# A nanobody against enterobactin synthase component B

The nanobody covers a patch of loops and helical residues on enterobactin synthase component B. One stretch of this surface offers exposed backbone for hydrogen bonding, and CDR2 lies along it. Beside it, a tryptophan, a proline and several aliphatic side chains form a hydrophobic area under CDR3.

Target sequence: MKKGKSHDKVRYAFLVCDMLNDFVKEGAALEVPRARTIIGNMKKELKKARKNRIPVIYCCDAHKNSDPEFNLWPRHAVRGTDGALVIEQLRPQKRDYRVQKTSYSCFYKTSLDRILKKLGITHVIITGVVTNICVLYTAADAYMRGYKIVVPDHCVAALTIREHQFALQQMKRIFHANVISVL

Starting nanobody: QVQLQESGGGLVQAGGSLRLSCTTSGRTLSTYTMSWFRQAPGEEREFVGAIQWSGRRTYYADSVKGRFTISRDNAKNTFYLQMNSLKTEDTAVYYCAASGGFLIFRPSGYDYWGQGTQVTVSS

A model of the two together, with the target as the first chain:
């Protein structure tokens, strides 16, 4: 067990938050236009992560039709619909982990923390949309659970530049995230 | 610095039609969701409908669905509420509002508000 197993080494996981048709496609229910600008960057970084055997975890909204969230949010990412699928350009691979969530944080009432602990993860790379919502609150939960956080700013997007920049500053200053422009 | 101004309110008979306009000034709101709310005396502002900045998605309160249509003309910084088959319960002050965020069904999701225009539907 101890031999040839974990040291106190850095172990990364790569989180892909909500790169779903309902957030990314033009004309979608909760379209984030800037999300299309990060697709190329995310493809490149995912390829590098997999080459280096970094686990990839897709964290995806998956709501029931009757979800009370729809009292506040326009209907989106409903289970069984095209809107709830990850965009084709970032299609999950067979070995990737998938986590379904019904709220903002990828940790909230999901298997994410259990998966990360089983894999011995120390550092979480958080990517996807929306920078000031799912990304921010996932970073908050990761911080409070003792994970170190990396946020490549070219792989996150929000609806407005102001909200995006505020969220990056918050993660850097309060959650001690390493906010970087290139991985 | 952003101002919203409603126009087109007035008195109309039940079953009639009326078209409201909302003109924006100041900075461009072309990435904002635009909405109409209404408020009858002694009641809270209630959602009427919204149009996403792209123009591709519209949302309507159940009470107006099929009777009201929202559209926008970003080139003119104007958006519209076409009200058909009006009922006396549609009588209210109508407000236009703009949101830079996703939460569009409650007044708290809105950054800018107009002054309101009265719509009165007589029997």
């Amino acid at each position: 067990m101890k031999k040839g197993k974990s040291h106190d080494k850095v172990r990364y996981a790569f989180l892909v938050c909500d790169m779903l048709n309902d957030f990314v496609k033009e004309g979608a229910a909760l379209e984030v236009p800037r999300a299309r600008t990060i697709i190329g960057n995310m493809k490149k970084e995912l390829k590098k992560a997999r080459k280096n055997r970094i686990p990839v975890i897709y964290c995806c909204d998956a709501h029931k039709n009757s979800d009370p969230e729809f009292n506040l949010w326009p209907r989106h990412a409903v289970r069984g619909t095209d809107g709830a699928l990850v965009i084709e350009q970032l299609r999950p691979q067979k070995r990737d982990y998938r986590v379904q969530k019904t709220s903002y944080s990828c940790f909230y009432k999901t298997s994410l923390d259990r998966i990360l602990k089983k894999l011995g993860i120390t550092h979480v790379i958080i990517t996807g949309v929306v920078t000031n919502i799912c990304v921010l609150y996932t970073a908050a939960d990761a911080y409070m659970r003792g994970y170190k956080i990396v946020v490549p700013d070219h792989c996150v997007a929000a609806l407005t530049i102001r909200e995006h920049q505020f969220a990056l500053q918050q993660m850097k200053r309060i959650f001690h995230a390493n906010v970087i422009s290139v991985l | 610095q952003v101002q919203l101004q409603e126009s087109g309110g007035g008195l109309v008979q039940a079953g009639g039609s009326l078209r409201l306009s909302c003109t924006t000034s100041g900075r461009t709101l072309s990435t904002y969701t635009m909405s109409w709310f209404r408020q009858a005396p002694g009641e809270e502002r209630e959602f009427v409908g919204a149009i996403q900045w792209s123009g591709r998605r519209t949302y309507y309160a159940d009470s107006v669905k099929g009777r009201f249509t929202i559209s926008r003309d970003n080139a003119k910084n104007t958006f519209y509420l076409q009200m058909n088959s009006l009922k006396t319960e549609d009588t209210a002050v109508y407000y236009c509002a703009a949101s830079g965020g996703f939460l569009i069904f409650r007044p708290s999701g809105y950054d800018y508000w107009g002054q309101g225009t009265q719509v009165t539907v007589s029997s």

All structures and binding changes here are computed by a model rather than measured. Numbering runs sequentially along each chain and follows no antibody scheme. Mutations are always in the binder, and each variant is compared with its parent, the best design so far.

## Variant 1

The variant with Arg56 to Lys, Gly100 to Gln and Leu103 to Ile shows improved predicted binding. In CDR3, Gln100 supplies a side chain that rests on target Thr160, which glycine only grazes, while Ile103 keeps leucine's contacts with target Leu72 and Trp73. In CDR2, Lys56 stays against target Gly27 but gives up packing on Glu26.

Binder Ile104 and Phe105 also gain backbone hydrogen bonds to target Leu72, so a better-seated CDR3 may explain the gain. All three mutations carry forward.

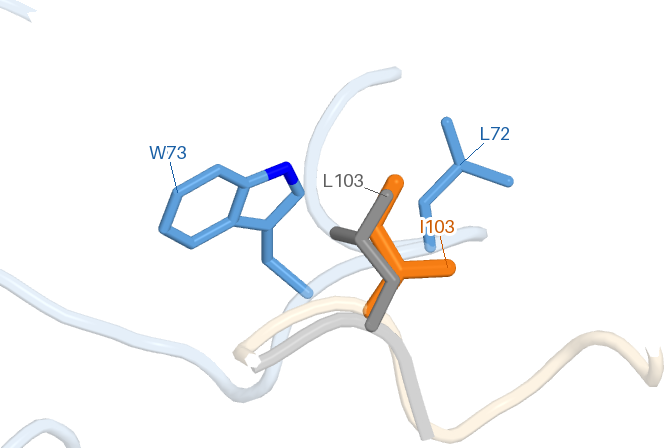
Leu103 to Ile beside target Leu72 and Trp73, with the old side chain gray, the new one orange and target residues blue. Here and below, any dashes link polar atoms that lie close in one sampled model; the text counts only contacts that most of the models share.

## Variant 2

Tyr59 to Val, Phe102 to Ile and Ile103 to Leu, set against the parent, leave a large predicted advantage with the parent. There, Tyr59 in CDR2 lies on target Pro74, and Phe102 in CDR3 sits among target Leu30, Val32, Trp73, Val130, Ile133 and Leu159. The variant cannot be placed reliably, so its contacts are unknown, but replacing both rings with smaller, branched side chains plausibly costs packing.

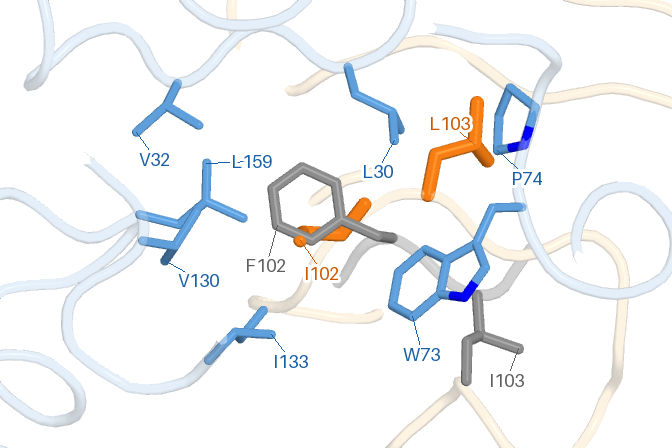
Phe102 to Ile and Ile103 to Leu, with target residues including Leu30, Trp73 and Leu159.

## Variant 3

With Ile104 to Arg and Arg106 to Phe, the nanobody is predicted to bind about as well as the parent. Arg104 lies against target Trp73, giving up isoleucine's contact with Pro74 and backbone bond to Leu72. Phe106 keeps target Leu72 and adds Trp73, but cannot make arginine's hydrogen bond to the Asn71 backbone. New packing may roughly offset the lost bonds. The parent stays.

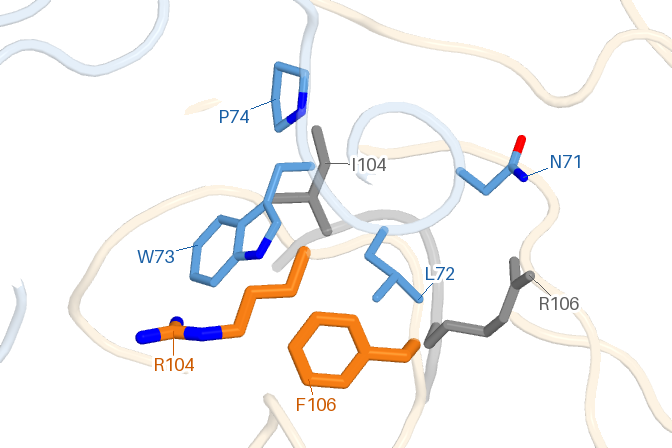
Arg106 to Phe and Ile104 to Arg along target Asn71 through Pro74.

## Variant 4

If Gln52 to Thr, Arg57 to Ile and Gln100 to Asn go ahead, the parent is expected to remain by far the better binder. Its CDR2 residues Gln52 and Arg57 hydrogen-bond to the backbone of target Ala28 and Gly27, respectively, and Gln100 touches target Thr160. No dependable pose emerges for the variant. Isoleucine's side chain cannot hydrogen-bond and the other replacements are shorter, so lost polarity and reach are possible causes.

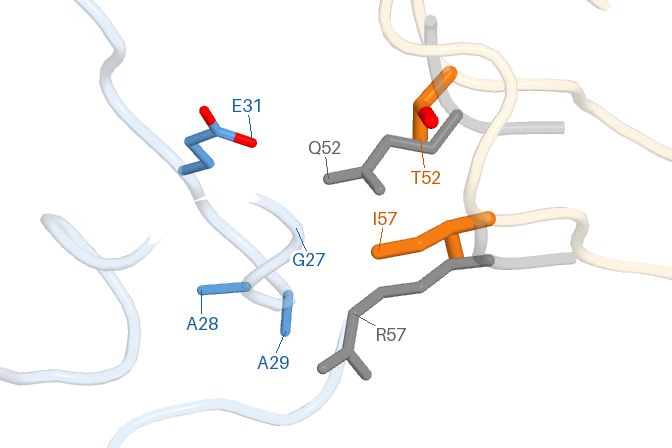
Arg57 to Ile and Gln52 to Thr near target Gly27, Ala28, Ala29 and Glu31.

## Variant 5

The modeled complex suggests that Tyr59 to Phe with Phe102 to Ile loosens binding relative to the parent. Phe59 still covers target Pro74. Ile102 retains target Trp73, Val130 and Leu159 but no longer reaches Leu30, Val32 or Ile133, which suggests that it underfills this hydrophobic cluster. Binder Ile103 also shifts, and Ile104 loses its backbone bond to target Leu72. Neither mutation is kept.

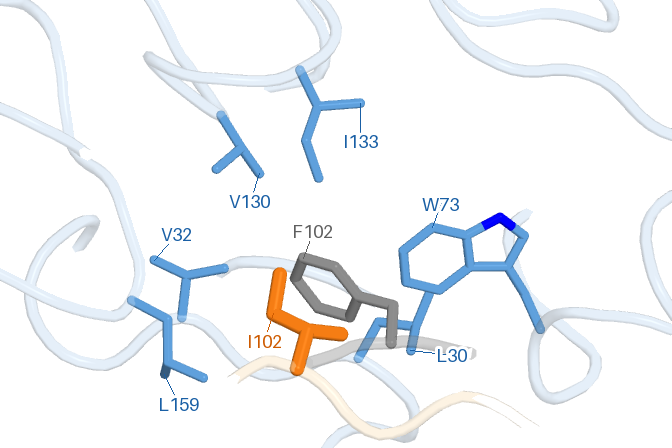
Phe102 to Ile among target Leu30, Val32, Trp73, Val130, Ile133 and Leu159.

## Variant 6

The Ile103 to Pro and Arg106 to Leu variant shows improved binding in the model. Residue 103 moves from target Leu72 and Trp73 onto Pro74. Leu106 keeps the contact with target Leu72, a good nonpolar match, but loses arginine's bond to the Asn71 backbone.

Elsewhere, binder Tyr59 gains a hydrogen bond to the target Ala29 backbone and binder Ile104 meets target Trp73, although Gln52 and Ile104 lose their hydrogen bonds to the target. Proline may stiffen CDR3 in a useful shape, but its effect cannot be separated from leucine's. Both carry forward.

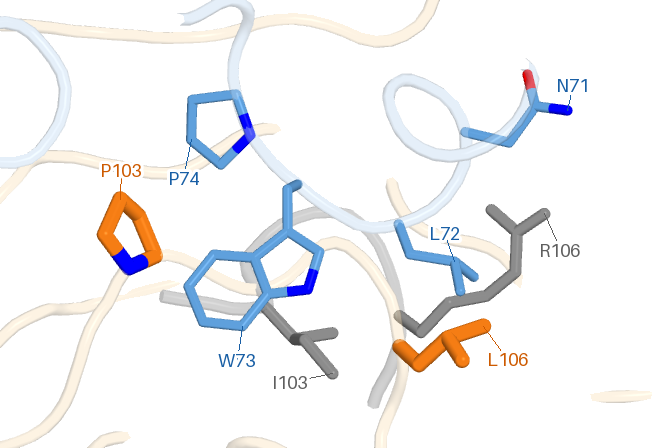
Arg106 to Leu and Ile103 to Pro along target Asn71 through Pro74.

## Variant 7

Comparing Arg57 to Asn plus Ile104 to Pro with the parent, the prediction heavily favors the parent. Asn57 bonds to the backbone of target Gly27 and Ala28 but lacks arginine's packing on Ala28 and Ala29, and binder Lys56 loses a salt bridge to target Glu26. Pro104 still touches target Trp73, though consecutive prolines might constrain CDR3 unfavorably. The contacts only partly explain so large a drop.

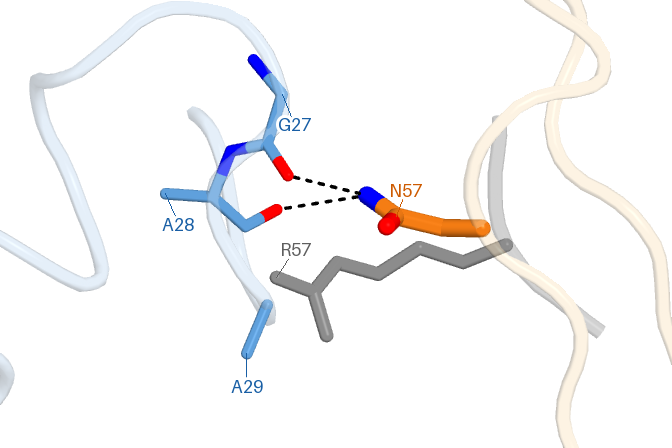
Arg57 to Asn beside target Gly27, Ala28 and Ala29.

## Variant 8

The variant carrying Phe102 to Met, Ile104 to Ser and Phe105 to Tyr is a weaker predicted binder than the parent. Met102 holds target Leu30, Trp73 and Leu159 but misses Val32. Ser104 still meets target Trp73, with less nonpolar surface to offer, and Tyr105 reproduces phenylalanine's contacts. Binder Trp53 also leaves target Leu159. Thinner hydrophobic packing is a likely cause, and the parent stays.

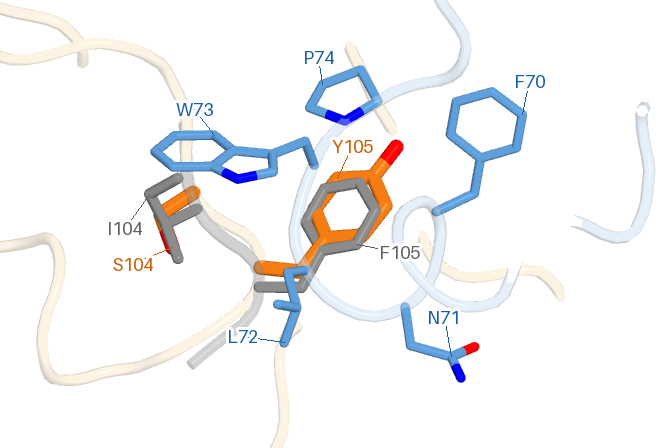
Phe105 to Tyr and Ile104 to Ser along target Phe70 through Pro74.

## Variant 9

If Gln100 to Phe and Pro103 to Met are made, the parent is predicted to bind much better than the result. Phe100 lies on target Thr160, which glutamine only brushes in this parent, while Met103 trades target Pro74 for Trp73. Binder Gln52 gains bonds to the target backbone, but Tyr59 loses its own and Trp53 leaves target Leu159. Removing proline may undo a favorable loop shape, or the added ring may fit poorly. Both are dropped.

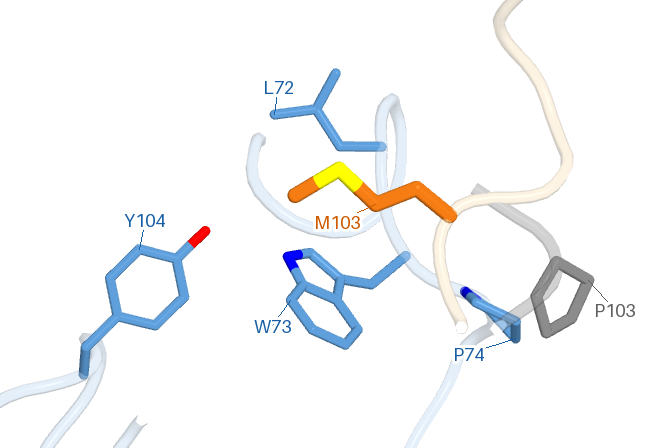
Pro103 to Met with the target's Leu72, Trp73, Pro74 and Tyr104.

## Variant 10

Modeling suggests that Met34 to Ser with Gln52 to Arg tightens binding. Gln52 only skims the target in the parent, whereas the longer Arg52 donates a hydrogen bond to the backbone of target Glu31. Binder Gln100 and Pro103 gain packing on target Thr160 and Leu30, while binder Trp53 and Arg57 lose it on target Glu31 and Ala28.

The new bond is an attractive explanation. Residue 34, in CDR1, makes no lasting target contact in either form, but it could act indirectly. Both mutations carry forward.

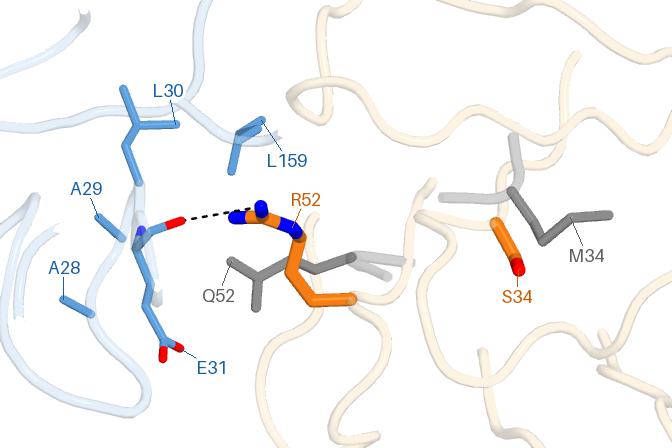
Gln52 to Arg and Met34 to Ser, with target Ala28 through Glu31 and Leu159.

## Variant 11

Gly101 to Tyr and Pro103 to Leu, weighed against the parent, give the parent a wide predicted lead. Its Gly101 sits at the edge of target Leu159, and Pro103 rests on target Leu30 and Pro74. The model finds no convincing placement for the variant. Glycine and proline both have unusual backbone preferences, so replacing them may disturb the loop on either side of binder Phe102.

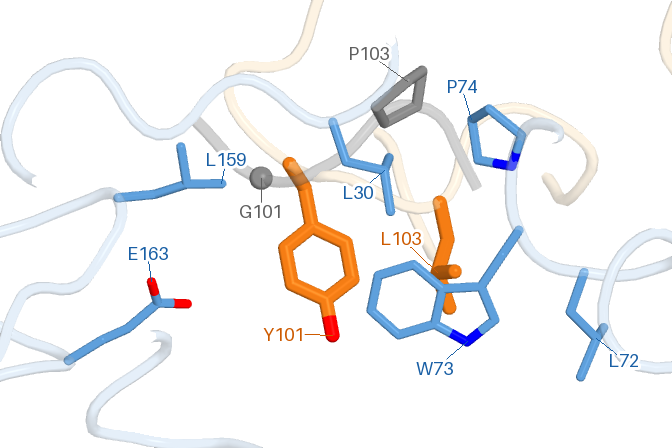
Pro103 to Leu and Gly101 to Tyr, with target residues including Leu30, Pro74 and Leu159.

## Variant 12

With Arg52 to Leu, Gly101 to Thr and Leu106 to Gln, the nanobody is a far weaker predicted binder than the parent. Nonpolar Leu52 cannot keep the bond to target Glu31, and binder Gln100 comes off target Thr160. Gln106 remains on target Leu72. Thr101 gains a hydrogen bond to target Glu163, yet this apparently does not make up for the losses. The parent stays.

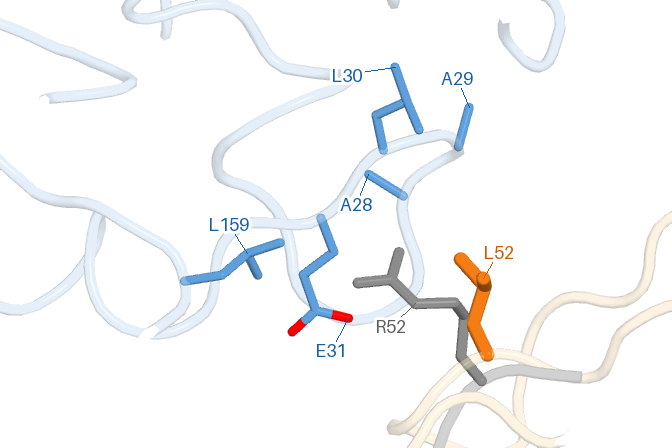
Arg52 to Leu near target Ala28 through Glu31 and Leu159.

## Variant 13

Should Tyr59 to Leu and Ile104 to Ala go ahead, the parent is expected to remain much the stronger binder. Leu59 still touches target Pro74 but has no hydroxyl to bond with the Ala29 backbone, and binder Arg57 also loses its bond to target Gly27. Ala104 stays against target Trp73 with a smaller side chain. A looser CDR2 and reduced CDR3 packing may both contribute.

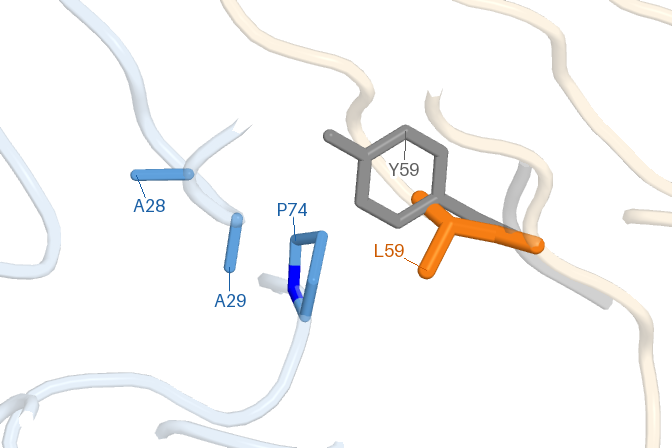
Tyr59 to Leu beside target Ala28, Ala29 and Pro74.

## Variant 14

In the modeled complex, Arg52 to Asn, Arg57 to Tyr and Gln100 to Arg together loosen binding. Tyr57 preserves the bond to target Gly27 and packs more broadly along that loop. However, the short Asn52 loses the bond to target Glu31, and Arg100 only grazes target Thr160, where glutamine packs. These losses seem to outweigh the gain, and the parent stays.

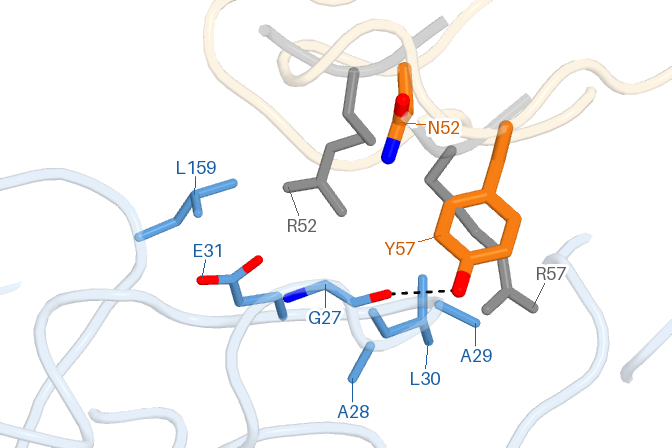
Arg57 to Tyr and Arg52 to Asn near target Gly27 through Glu31 and Leu159.

## Variant 15

The Arg52 to Glu and Ile104 to Val variant shows reduced predicted binding. Glu52 loses the backbone bond to target Glu31, plausibly because a carboxylate cannot donate as arginine does. Val104 keeps the contact with target Trp73, but binder Pro103 lifts off target Leu30 and Pro74, and binder Gln100 off target Thr160. Neither mutation is kept.

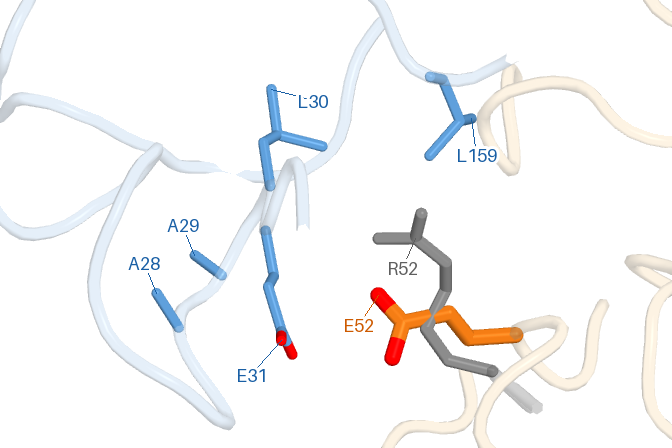
Arg52 to Glu near target Ala28 through Glu31 and Leu159.

## The resulting design

The best design is variant 10, which has a confidently modeled interface and is predicted to bind far better than the starting nanobody. Its net mutations are Met34 to Ser, Gln52 to Arg, Arg56 to Lys, Gly100 to Gln, Leu103 to Pro and Arg106 to Leu.

Final sequence: QVQLQESGGGLVQAGGSLRLSCTTSGRTLSTYTSSWFRQAPGEEREFVGAIRWSGKRTYYADSVKGRFTISRDNAKNTFYLQMNSLKTEDTAVYYCAASQGFPIFLPSGYDYWGQGTQVTVSS

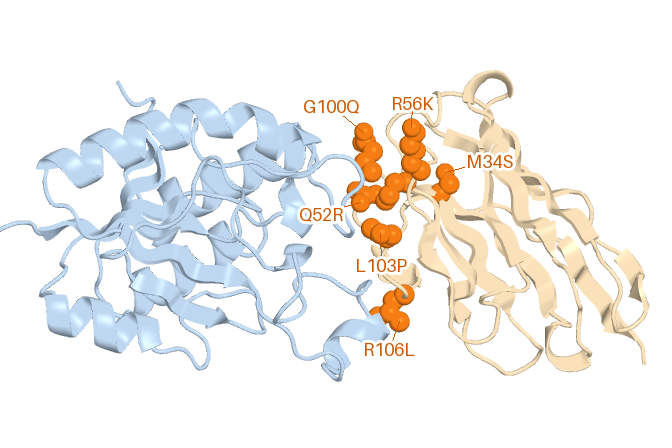
The whole final complex, with the target pale blue, the binder pale orange and side chains that differ from the start as orange spheres.

## What this target wants

Every variant combines mutations, so preferences at single positions are inferred. In CDR2, the predictions favor long hydrogen-bond donors that reach the target backbone: Arg52 for target Glu31, Arg57 for target Gly27 and Tyr59 for target Ala29. Binder Trp53 adds packing on target Pro33.

In CDR3, they favor an aromatic Phe102 in the target cluster of Leu30, Val32, Trp73, Ile133 and Leu159. It is flanked in the binder by Gly101 and Pro103, with Gln100 resting on target Thr160. Nonpolar Ile104, Phe105 and Leu106 cover target Leu72 through Pro74, and Phe105 adds a backbone hydrogen bond. Positions 104 and 106 have some latitude, since arginine and phenylalanine there together match an earlier parent.

The predictions disfavor combinations that remove the ring at 59 or 102, shorten residue 52, or replace Arg57, Gly101 or Pro103, even when the variant gains a new contact elsewhere.